# Swapping residues in an antibody against a Mesorhizobium DUF2384 protein

The starting design is an antibody Fv modelled against a DUF2384 domain-containing protein from Mesorhizobium. All structures here are computed, and every binding effect is a prediction drawn from them.

Target: MAKASQVRKPKGESPTSGAWEQISTPHGGFREGEVAPGRFQLPPNSIDNLKALGFTNDEIYRIVAPRRTLARRKELNQRLTTSESDRVLRLERISAMADRVFADHEKAQRWLRKRSRVLNEAPIELLQSETGATLVEEELHRIDYGMFS

Starting design: VH: QVQLVQSGAEVKKPGSSVKVSCKASGGSISDYPISWVRQAPGQGLEWMGGINAEHDLTNYAQKFQGRVTITADESTSTAYMELSSLRSEDTAVYYCARTDIFPKPKPFEHRVAMAIWGQGTTVTVSS VL: QSALTQPASVSASPGQSITISCTGTSSDIGNYDDVSWYQQHPGKAPKLLIFDVSQRASGVSHRFSGSKSGNTASLTISGLQAEDEADYYCASRAINRQRVFGTGTKVTVL

Predicted structure:
Amino acid sequence: MAKASQVRKPKGESPTSGAWEQISTPHGGFREGEVAPGRFQLPPNSIDNLKALGFTNDEIYRIVAPRRTLARRKELNQRLTTSESDRVLRLERISAMADRVFADHEKAQRWLRKRSRVLNEAPIELLQSETGATLVEEELHRIDYGMFS
Amino acid sequence: QVQLVQSGAEVKKPGSSVKVSCKASGGSISDYPISWVRQAPGQGLEWMGGINAEHDLTNYAQKFQGRVTITADESTSTAYMELSSLRSEDTAVYYCARTDIFPKPKPFEHRVAMAIWGQGTTVTVSS
Amino acid sequence: QSALTQPASVSASPGQSITISCTGTSSDIGNYDDVSWYQQHPGKAPKLLIFDVSQRASGVSHRFSGSKSGNTASLTISGLQAEDEADYYCASRAINRQRVFGTGTKVTVL
């Protein structure tokens, strides 16, 4: 259960000699003796979390990784790459921020898919890149700051 | 160019409600948040809350939570503030104001201020 | 959330400078750099003078300046003129998504 934002450190288990990182539990989806995945490589069931938040398969395949890639990772219990994991975390972060700004999960999810007057497109379409995600995040901050007037 | 024009003065009995309107002309009520501020006779300004009509968001001052309702009608470009369970200490001038949002050069930093004010609406609560 | 504390009144002769203090706590001015100042003449709606601690609103005279140190914001009016006789209010962002005004300062030009 080591899905902390920074897993550095807390959960080393087996004795490690100096030069390599501690390995998480075998339930982390890799075999004994493999090079441990980095702390930013999520298990494949992280995709189910995105679906639970309301992201569609098509959105996930467009933003995170193609269908075949994600299917293979789940079938073989392989962790997502660092890049794929960053995109999952991006969607989770933006969804959580929108939830806080709108104080309503369904409203936040609708906002992500409605054309934004300020952004000139639906926020979800900008989440394919880090630059686009920054624009979405800035707009959420602008909306939030306007409520403190 | 943008002007906020408020409804006329009201005289109310204790225990009743009042609904003040604030109409934007020369622009849309949805382009900026609208804040509500009151001022009792001889007293200072007091923030009551605000609305972002574009996103259907409201925020209320803790003192007024449960008694104040702020709404907007985009088709008429009008915001409303309703205050219920009126008491004599609610006698005041009620202002609406457009809140401008000022971005900072540093990302995710913004500042706000009430740049455009309505003329005020006097509400008198007396038996 | 308590109002920000301002002096009740300040007076000076034309041409002099005055400073109006606005004191809060770490729950507002101390932790947020989001202070604005408003001028209100009798019977009139407030007018924005200063936002973002020190930025003058469009059309506001350079005689008005704002600053902040710790829990206290300040409005300075230099070269005081008769038309500056008015009430002045500060406002700040506060915790829990609140906004708070100061108690107000009446400026009298002697």
């Amino acid at each position: 259960m080591a899905k902390a934002s920074q897993v550095r450190k807390p959960k080393g288990e087996s004795p490690t000699s100096g030069a390599w990182e501690q390995i998480s539990t075998p339930h982390g989806g890799f075999r004994e003796g493999e090079v441990a995945p980095g702390r930013f490589q999520l298990p494949p069931n992280s995709i189910d979390n995105l679906k639970a938040l309301g992201f569609t398969n098509d959105e996930i395949y467009r933003i995170v990784a193609p269908r075949r890639t994600l299917a293979r990772r789940k079938e073989l219990n392989q962790r997502l790459t660092t890049s794929e994991s960053d995109r999952v975390l991006r969607l989770e972060r933006i969804s959580a921020m929108a939830d806080r700004v709108f104080a309503d999960h369904e409203k936040a999810q609708r906002w992500l898919r409605k054309r934004s007057r300020v952004l000139n497109e639906a926020p979800i379409e900008l989440l394919q890149s880090e630059t686009g995600a920054t624009l979405v995040e800035e707009e959420l901050h602008r909306i939030d700051y306007g409520m403190f007037s | 160019q943008v002007q906020l024009v408020q409804s006329g003065a009201e005289v109310k009995k204790p225990g009743s409600s009042v609904k003040v309107s604030c109409k934007a002309s020369g622009g849309s009520i949805s382009d900026y948040p609208i804040s509500w501020v009151r001022q009792a006779p001889g007293q200072g300004l007091e923030w009551m809350g605000g609305i972002n009509a574009e996103h259907d968001l409201t925020n209320y001052a803790q003192k007024f939570q449960g008694r104040v309702t702020i709404t907007a009608d985009e088709s008429t470009s009008t915001a409303y503030m309703e205050l219920s369970s009126l008491r004599s200490e609610d006698t005041a001038v009620y202002y609406c104001a457009r809140t401008d949002i000022f971005p900072k050069p540093k990302p995710f930093e913004h500042r706000v201020a009430m740049a455009i004010w309505g003329q005020g609406t006097t509400v008198t609560v007396s038996s | 959330q308590s109002a920000l504390t301002q002096p009740a009144s300040v007076s000076a002769s034309p041409g002099q400078s005055i400073t109006i203090s606005c004191t809060g706590t770490s729950s507002d001015i101390g932790n947020y750099d989001d202070v604005s100042w408003y001028q209100q003449h009798p019977g009139k709606a407030p007018k924005l003078l200063i936002f973002d601690v020190s930025q003058r609103a469009s059309g506001v005279s350079h005689r008005f300046s704002g600053s902040k140190s710790g829990n206290t914001a300040s409005l300075t009016i230099s070269g005081l003129q008769a038309e500056d006789e008015a009430d002045y209010y500060c406002a700040s962002r506060a915790i829990n998504r609140q906004r708070v005004f100061g108690t107000g300062t009446k400026v009298t030009v002697l």

Numbering runs sequentially along each chain. Heavy-chain CDR-H3 lies along the target helix carrying Glu138, His141, Arg142 and Tyr145. CDR-H2 covers target Phe102, Ile143 and Met147 and forms salt bridges with target Lys107 and Arg117. The target's last residues, Phe148 and Ser149, sit between the heavy and light chains.

## Trial 1

Problem: Is light-chain Q98H likely to gain or lose affinity for the target?

Solution: Likely neither; affinity probably holds. Glutamine and histidine both only graze target Phe148 from CDR-L3, suggesting a peripheral position. The starting design remains the running best.

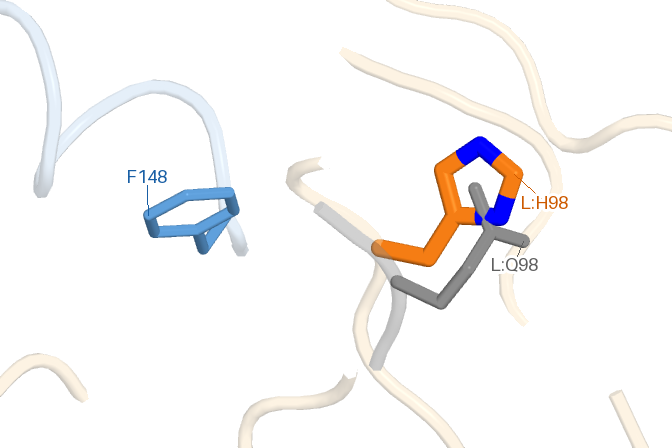
Light-chain Q98H beside target Phe148, with the old side chain gray, the new one orange and the target blue. The close-ups each come from a single predicted structure, whose polar contacts are dashed; the text follows the consensus of the predictions, so the two can differ.

## Trial 2

Problem: Is the variant with heavy-chain P103K and F108G worse at binding than the running best?

Solution: No, it is predicted to be better, and both swaps carry forward. In CDR-H3, Pro103 has no steady target contact, whereas lysine forms a salt bridge with target Glu138. Gly108 trades phenylalanine's packing on target Thr134, Glu138 and His141 for a backbone hydrogen bond to Glu138. Heavy-chain Asp31 also gains a salt bridge with target Arg117. Polar partners plausibly suit the acidic Glu138, though neither swap can take sole credit.

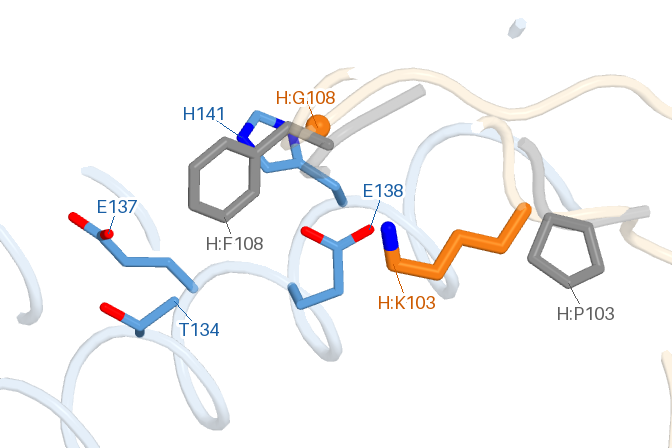
Heavy-chain P103K and F108G with target Thr134, Glu137, Glu138 and His141.

## Trial 3

Problem: True or false: heavy-chain E54Y with H55M would outperform the running best.

Solution: False, it is predicted to underperform badly, and is dropped. In CDR-H2, Glu54 pairs with target Arg117, while His55 packs against target Phe102 and Ile143 and hydrogen-bonds to Lys107 through its backbone. The variant cannot be placed reliably on the target. Losing the acid, the ring or both may be responsible.

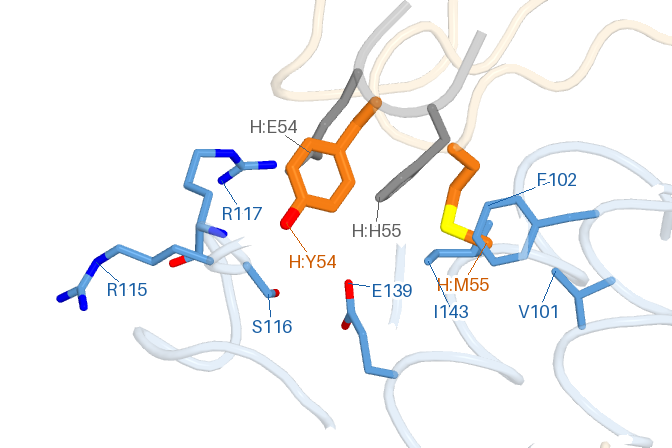
Heavy-chain E54Y and H55M, overlaid on the earlier pose, near target Phe102, Arg117 and Ile143.

## Trial 4

Problem: Does heavy-chain H110Q enhance binding to the target?

Solution: No, it sharply reduces predicted binding, so histidine stays. From CDR-H3, His110 rests on target His141, Arg142 and Tyr145. Glutamine keeps only the last two, and heavy-chain Gly108 loses its hydrogen bond to target Glu138. A flat ring probably covers this helix face better than a flexible amide.

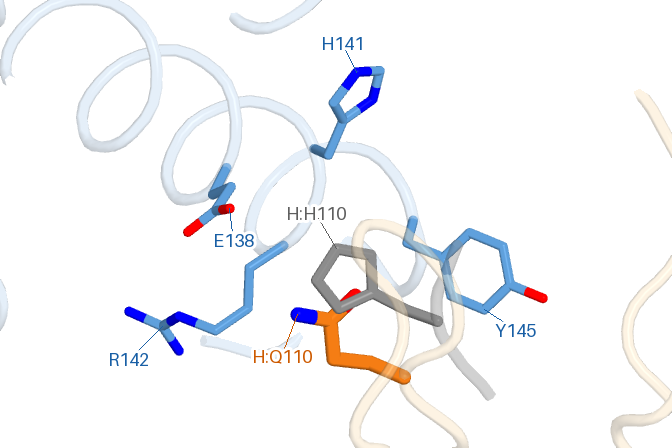
Heavy-chain H110Q with target Glu138, His141, Arg142 and Tyr145.

## Trial 5

Problem: Would light-chain R93S be preferred over the running best for engaging the target?

Solution: Yes, it is expected to bind better and becomes the running best. Arg93 in CDR-L3 packs against target Tyr145 and hydrogen-bonds to it. Serine keeps a hydrogen bond there and packs against target Phe148. Light-chain Tyr32 now reaches Phe148 too, and light-chain Asp34 bonds to Tyr145. The smaller side chain may let these target rings settle closer to the light chain.

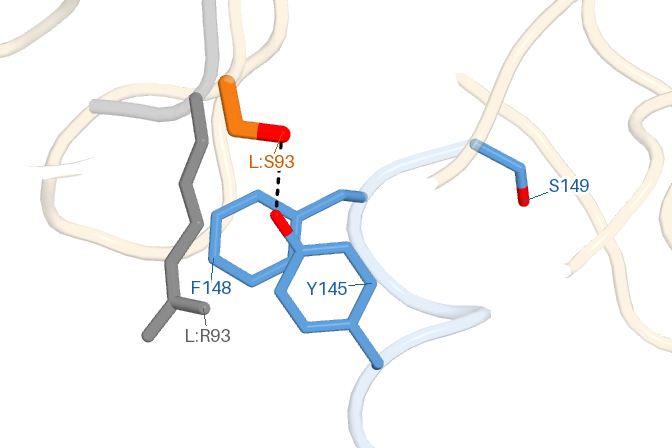
Light-chain R93S with target Tyr145, Phe148 and Ser149.

## Trial 6

Problem: Would you expect light-chain A94G with R99E to destabilise the complex?

Solution: Yes, it is likely much less stable, and neither swap is kept. In CDR-L3, Arg99 packs against target Phe148 and Ser149, but glutamate only brushes Phe148. Ala94 grazes Phe148, while glycine grazes target Arg8 in a shifted pose. An acid may be unwelcome near the target's terminal carboxylate, though glycine's flexibility could also contribute.

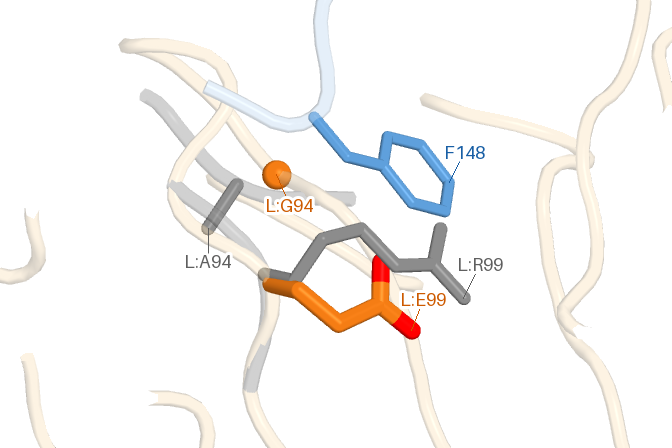
Light-chain A94G and R99E with target Phe148.

## Trial 7

Problem: Assess whether heavy-chain R111N with light-chain D34Y is likely to gain or lose affinity.

Solution: Likely to lose a great deal, so the running best stands. Asp34 in CDR-L1 hydrogen-bonds to target Tyr145 and packs against it, while Arg111 in CDR-H3 only skims that ring. Neither replacement holds a steady target contact, and the pose moves. Tyrosine may be too bulky for the aspartate's place, but the two effects cannot be separated.

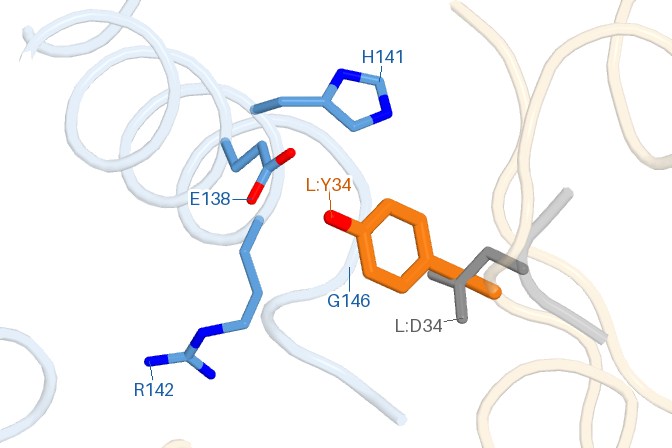
Light-chain D34Y with target Glu138, His141, Arg142 and Gly146.

## Trial 8

Problem: Is heavy-chain R111P worse at binding than the running best?

Solution: Yes, far worse in the prediction, and arginine stays. Proline loses a faint contact with target Tyr145, too little to explain the drop. The pose also shifts, and heavy-chain Asp31 releases target Arg117. Both variants lacking Arg111 move, so it may support the shape of CDR-H3.

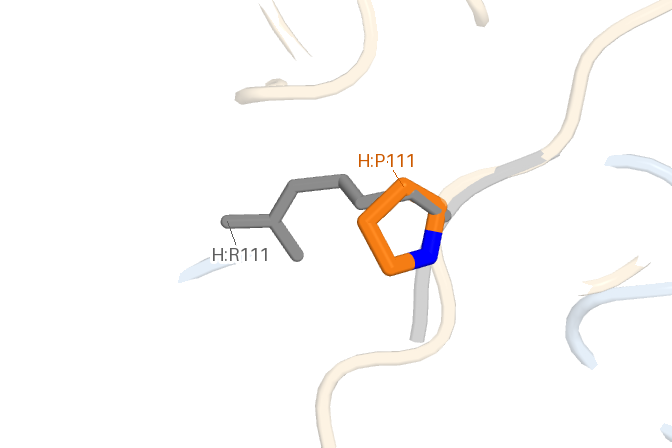
Heavy-chain R111P, with no target residue close enough to draw.

## Trial 9

Problem: True or false: light-chain S93W would outperform the running best.

Solution: False, it is expected to underperform, so serine is retained. Tryptophan packs against target Tyr145 and Phe148 but lacks serine's hydrogen bond to Tyr145. The pose changes, and light-chain Tyr32 leaves Phe148. With both arginine and tryptophan trailing serine, this spot seems to favor something small and polar.

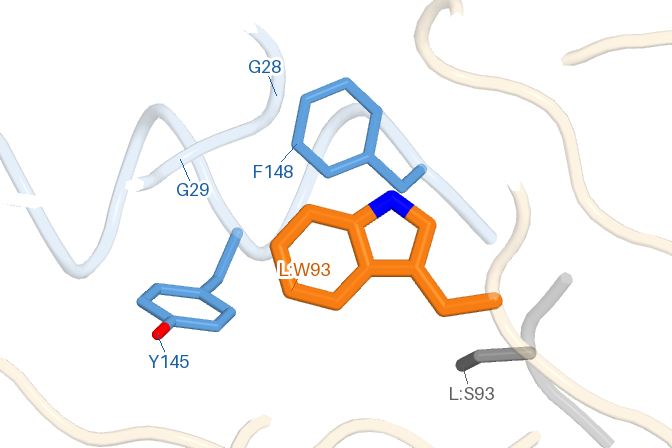
Light-chain S93W with target Gly28, Gly29, Tyr145 and Phe148.

## Trial 10

Problem: Does heavy-chain P107K with V112A enhance binding?

Solution: No, predicted binding falls, and both are discarded. In CDR-H3, Pro107 lightly touches target Glu138, and lysine finds no steady partner. Val112 packs against target Tyr145, whereas alanine only brushes Tyr145 and Ser149. Heavy-chain Trp47 also loses target Ser149. Thinner packing or a looser loop could account for the loss.

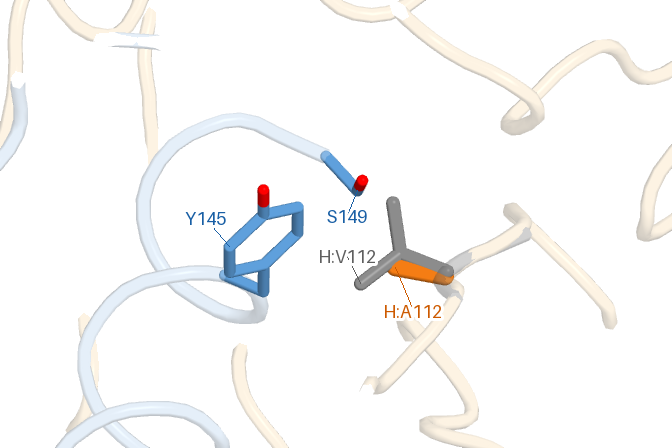
Heavy-chain V112A with target Tyr145 and Ser149.

## Trial 11

Problem: Would heavy-chain D56E be preferred over the running best?

Solution: No; neither is predicted to bind better, and aspartate stays. This CDR-H2 position hydrogen-bonds to target Lys107 through its backbone. Glutamate preserves that bond and the negative charge, which probably explains the tie.

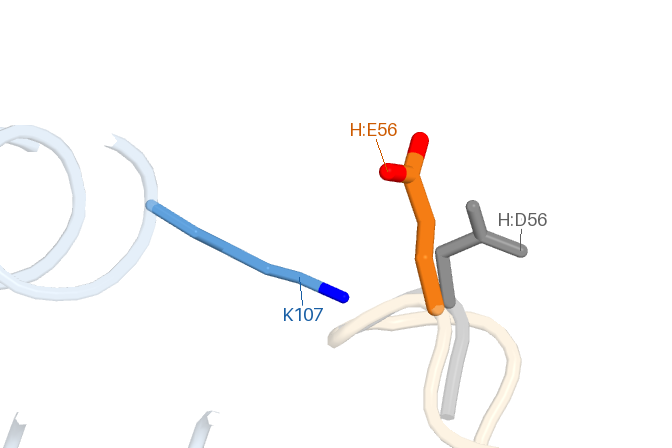
Heavy-chain D56E with target Lys107.

## Trial 12

Problem: Would you expect heavy-chain D56F with I101N to destabilise the complex?

Solution: Yes, it is likely severely destabilised, and the pair is rejected. Asp56 bonds to target Lys107, and Ile101 in CDR-H3 lies against target Arg142 and Gly146. The variant has no dependable modelled placement, so its contacts are unknown. It removes both an acid beside a lysine and a nonpolar contact with the helix.

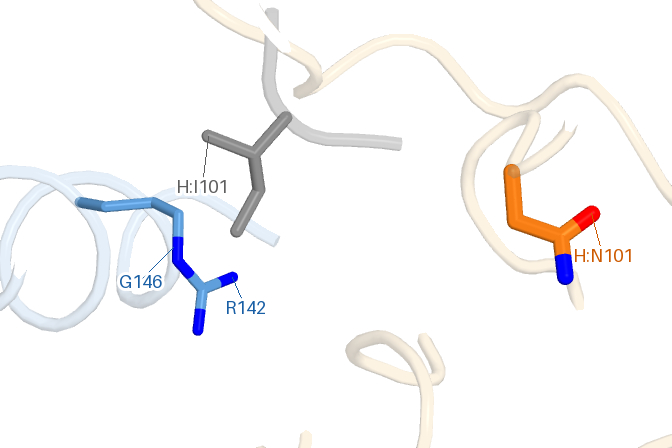
Heavy-chain I101N, overlaid on the earlier pose, with target Arg142 and Gly146.

## Trial 13

Problem: Is heavy-chain D56F alone likely to gain or lose affinity?

Solution: Likely to lose affinity, so it is not kept. The backbone bond to target Lys107 survives, but heavy-chain Asp31 and Glu54 lose contacts with target Arg117. Since glutamate is tolerated, negative charge seems useful beside this basic patch. The loss is milder than in trial 12, suggesting that I101N adds harm there.

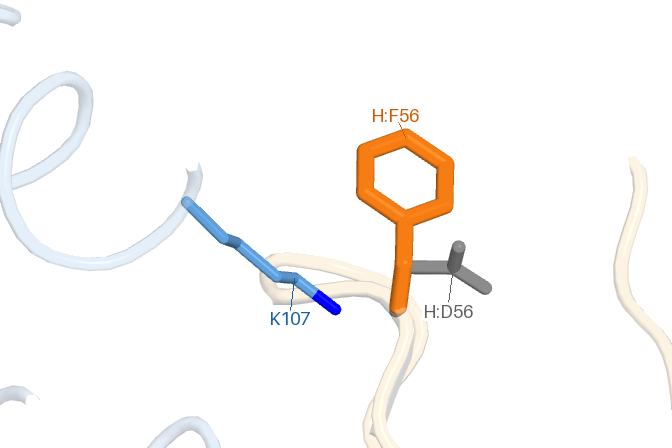
Heavy-chain D56F with target Lys107.

## Trial 14

Problem: Is heavy-chain T99K with P107V worse at binding than the running best?

Solution: Yes, it is modelled as worse, and neither carries forward. Thr99 in CDR-H3 packs against target Ser149; lysine instead hydrogen-bonds to the backbones of target Gly146 and Ser149. However, heavy-chain Ser35 and Trp47 lose their own bonds to Ser149, so the long side chain may displace existing partners. Val107, like proline, just grazes target Glu138, though it could alter the loop.

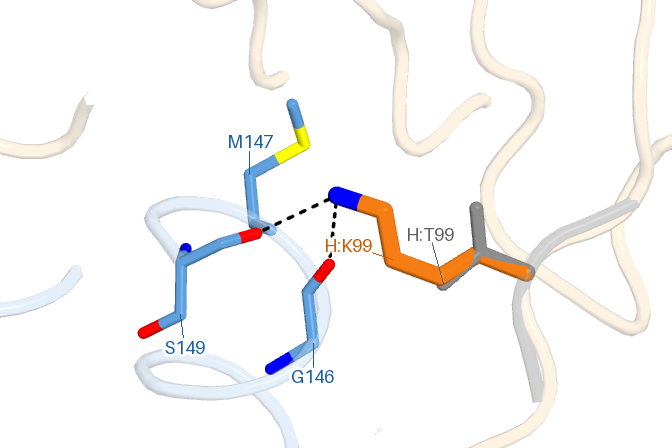
Heavy-chain T99K with target Gly146, Met147 and Ser149.

## Trial 15

Problem: True or false: heavy-chain N52D with H110F would outperform the running best.

Solution: True, it is predicted to outperform it, and both swaps are kept. Phe110 retains histidine's packing on target His141, Arg142 and Tyr145 and adds Glu138. In CDR-H2, Asn52 has no steady contact, while aspartate lightly touches target Ile143 and Met147. Heavy-chain Asp56 gains a salt bridge with target Lys107, although heavy-chain His55 loses its bond there. A larger ring fits the lesson of H110Q, but neither swap is tested alone.

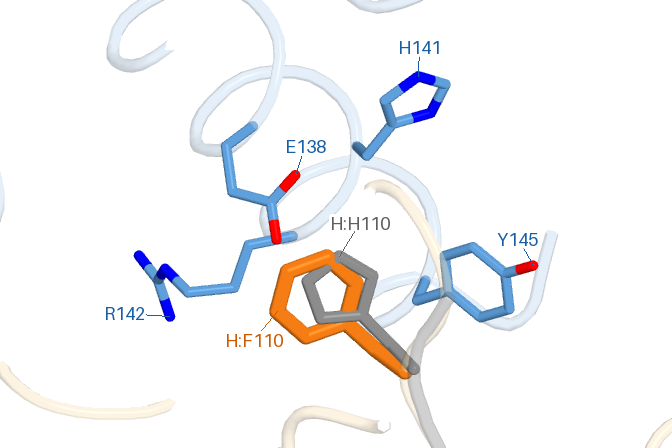
Heavy-chain H110F with target Glu138, His141, Arg142 and Tyr145.

## The overall best

Final design: VH: QVQLVQSGAEVKKPGSSVKVSCKASGGSISDYPISWVRQAPGQGLEWMGGIDAEHDLTNYAQKFQGRVTITADESTSTAYMELSSLRSEDTAVYYCARTDIFKKPKPGEFRVAMAIWGQGTTVTVSS VL: QSALTQPASVSASPGQSITISCTGTSSDIGNYDDVSWYQQHPGKAPKLLIFDVSQRASGVSHRFSGSKSGNTASLTISGLQAEDEADYYCASSAINRQRVFGTGTKVTVL

It carries heavy-chain N52D, P103K, F108G and H110F with light-chain R93S. It is predicted to bind far better than the start, with a confidently modelled interface.

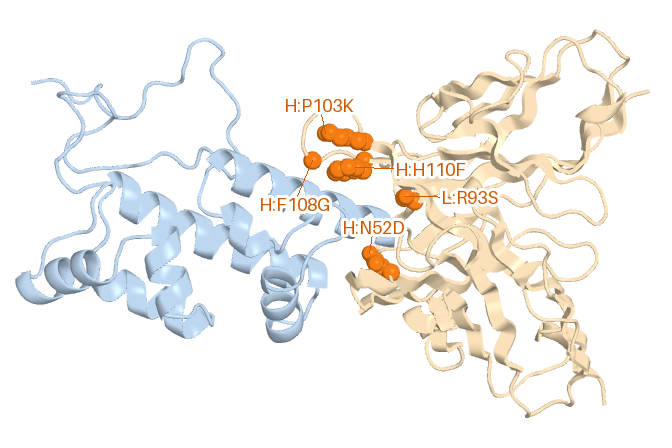
The final complex, target pale blue and binder pale orange, with changed side chains as orange spheres.

## What this target wants

Along the target helix from Glu138 to Gly146, the predictions favor a ring at heavy-chain 110 and nonpolar Ile101. They also favor heavy-chain Lys103 and Gly108 together, meeting target Glu138 with a positive charge and a backbone hydrogen bond.

At target Lys107 and Arg117, the favored designs present acids at heavy-chain 31, 54 and 56. Nearby, heavy-chain His55 and Leu57 cover the hydrophobic patch around target Phe102.

In the final model, target Phe148 is enclosed by heavy-chain Trp47, Thr99 and Val112 and light-chain Arg99, while light-chain Arg97 pairs with target Asp144. Small, polar serine is preferred at light-chain 93, though it keeps no steady contact in that model.

The predictions argue against bulk at light-chain 93 and, in the heavy chain, against phenylalanine at 56, glutamine at 110 and proline at 111. Tentatively, since these swaps come in pairs, they also discourage bulk at light-chain 34 or heavy-chain 99, an acid at light-chain 99, and trimming heavy-chain Val112.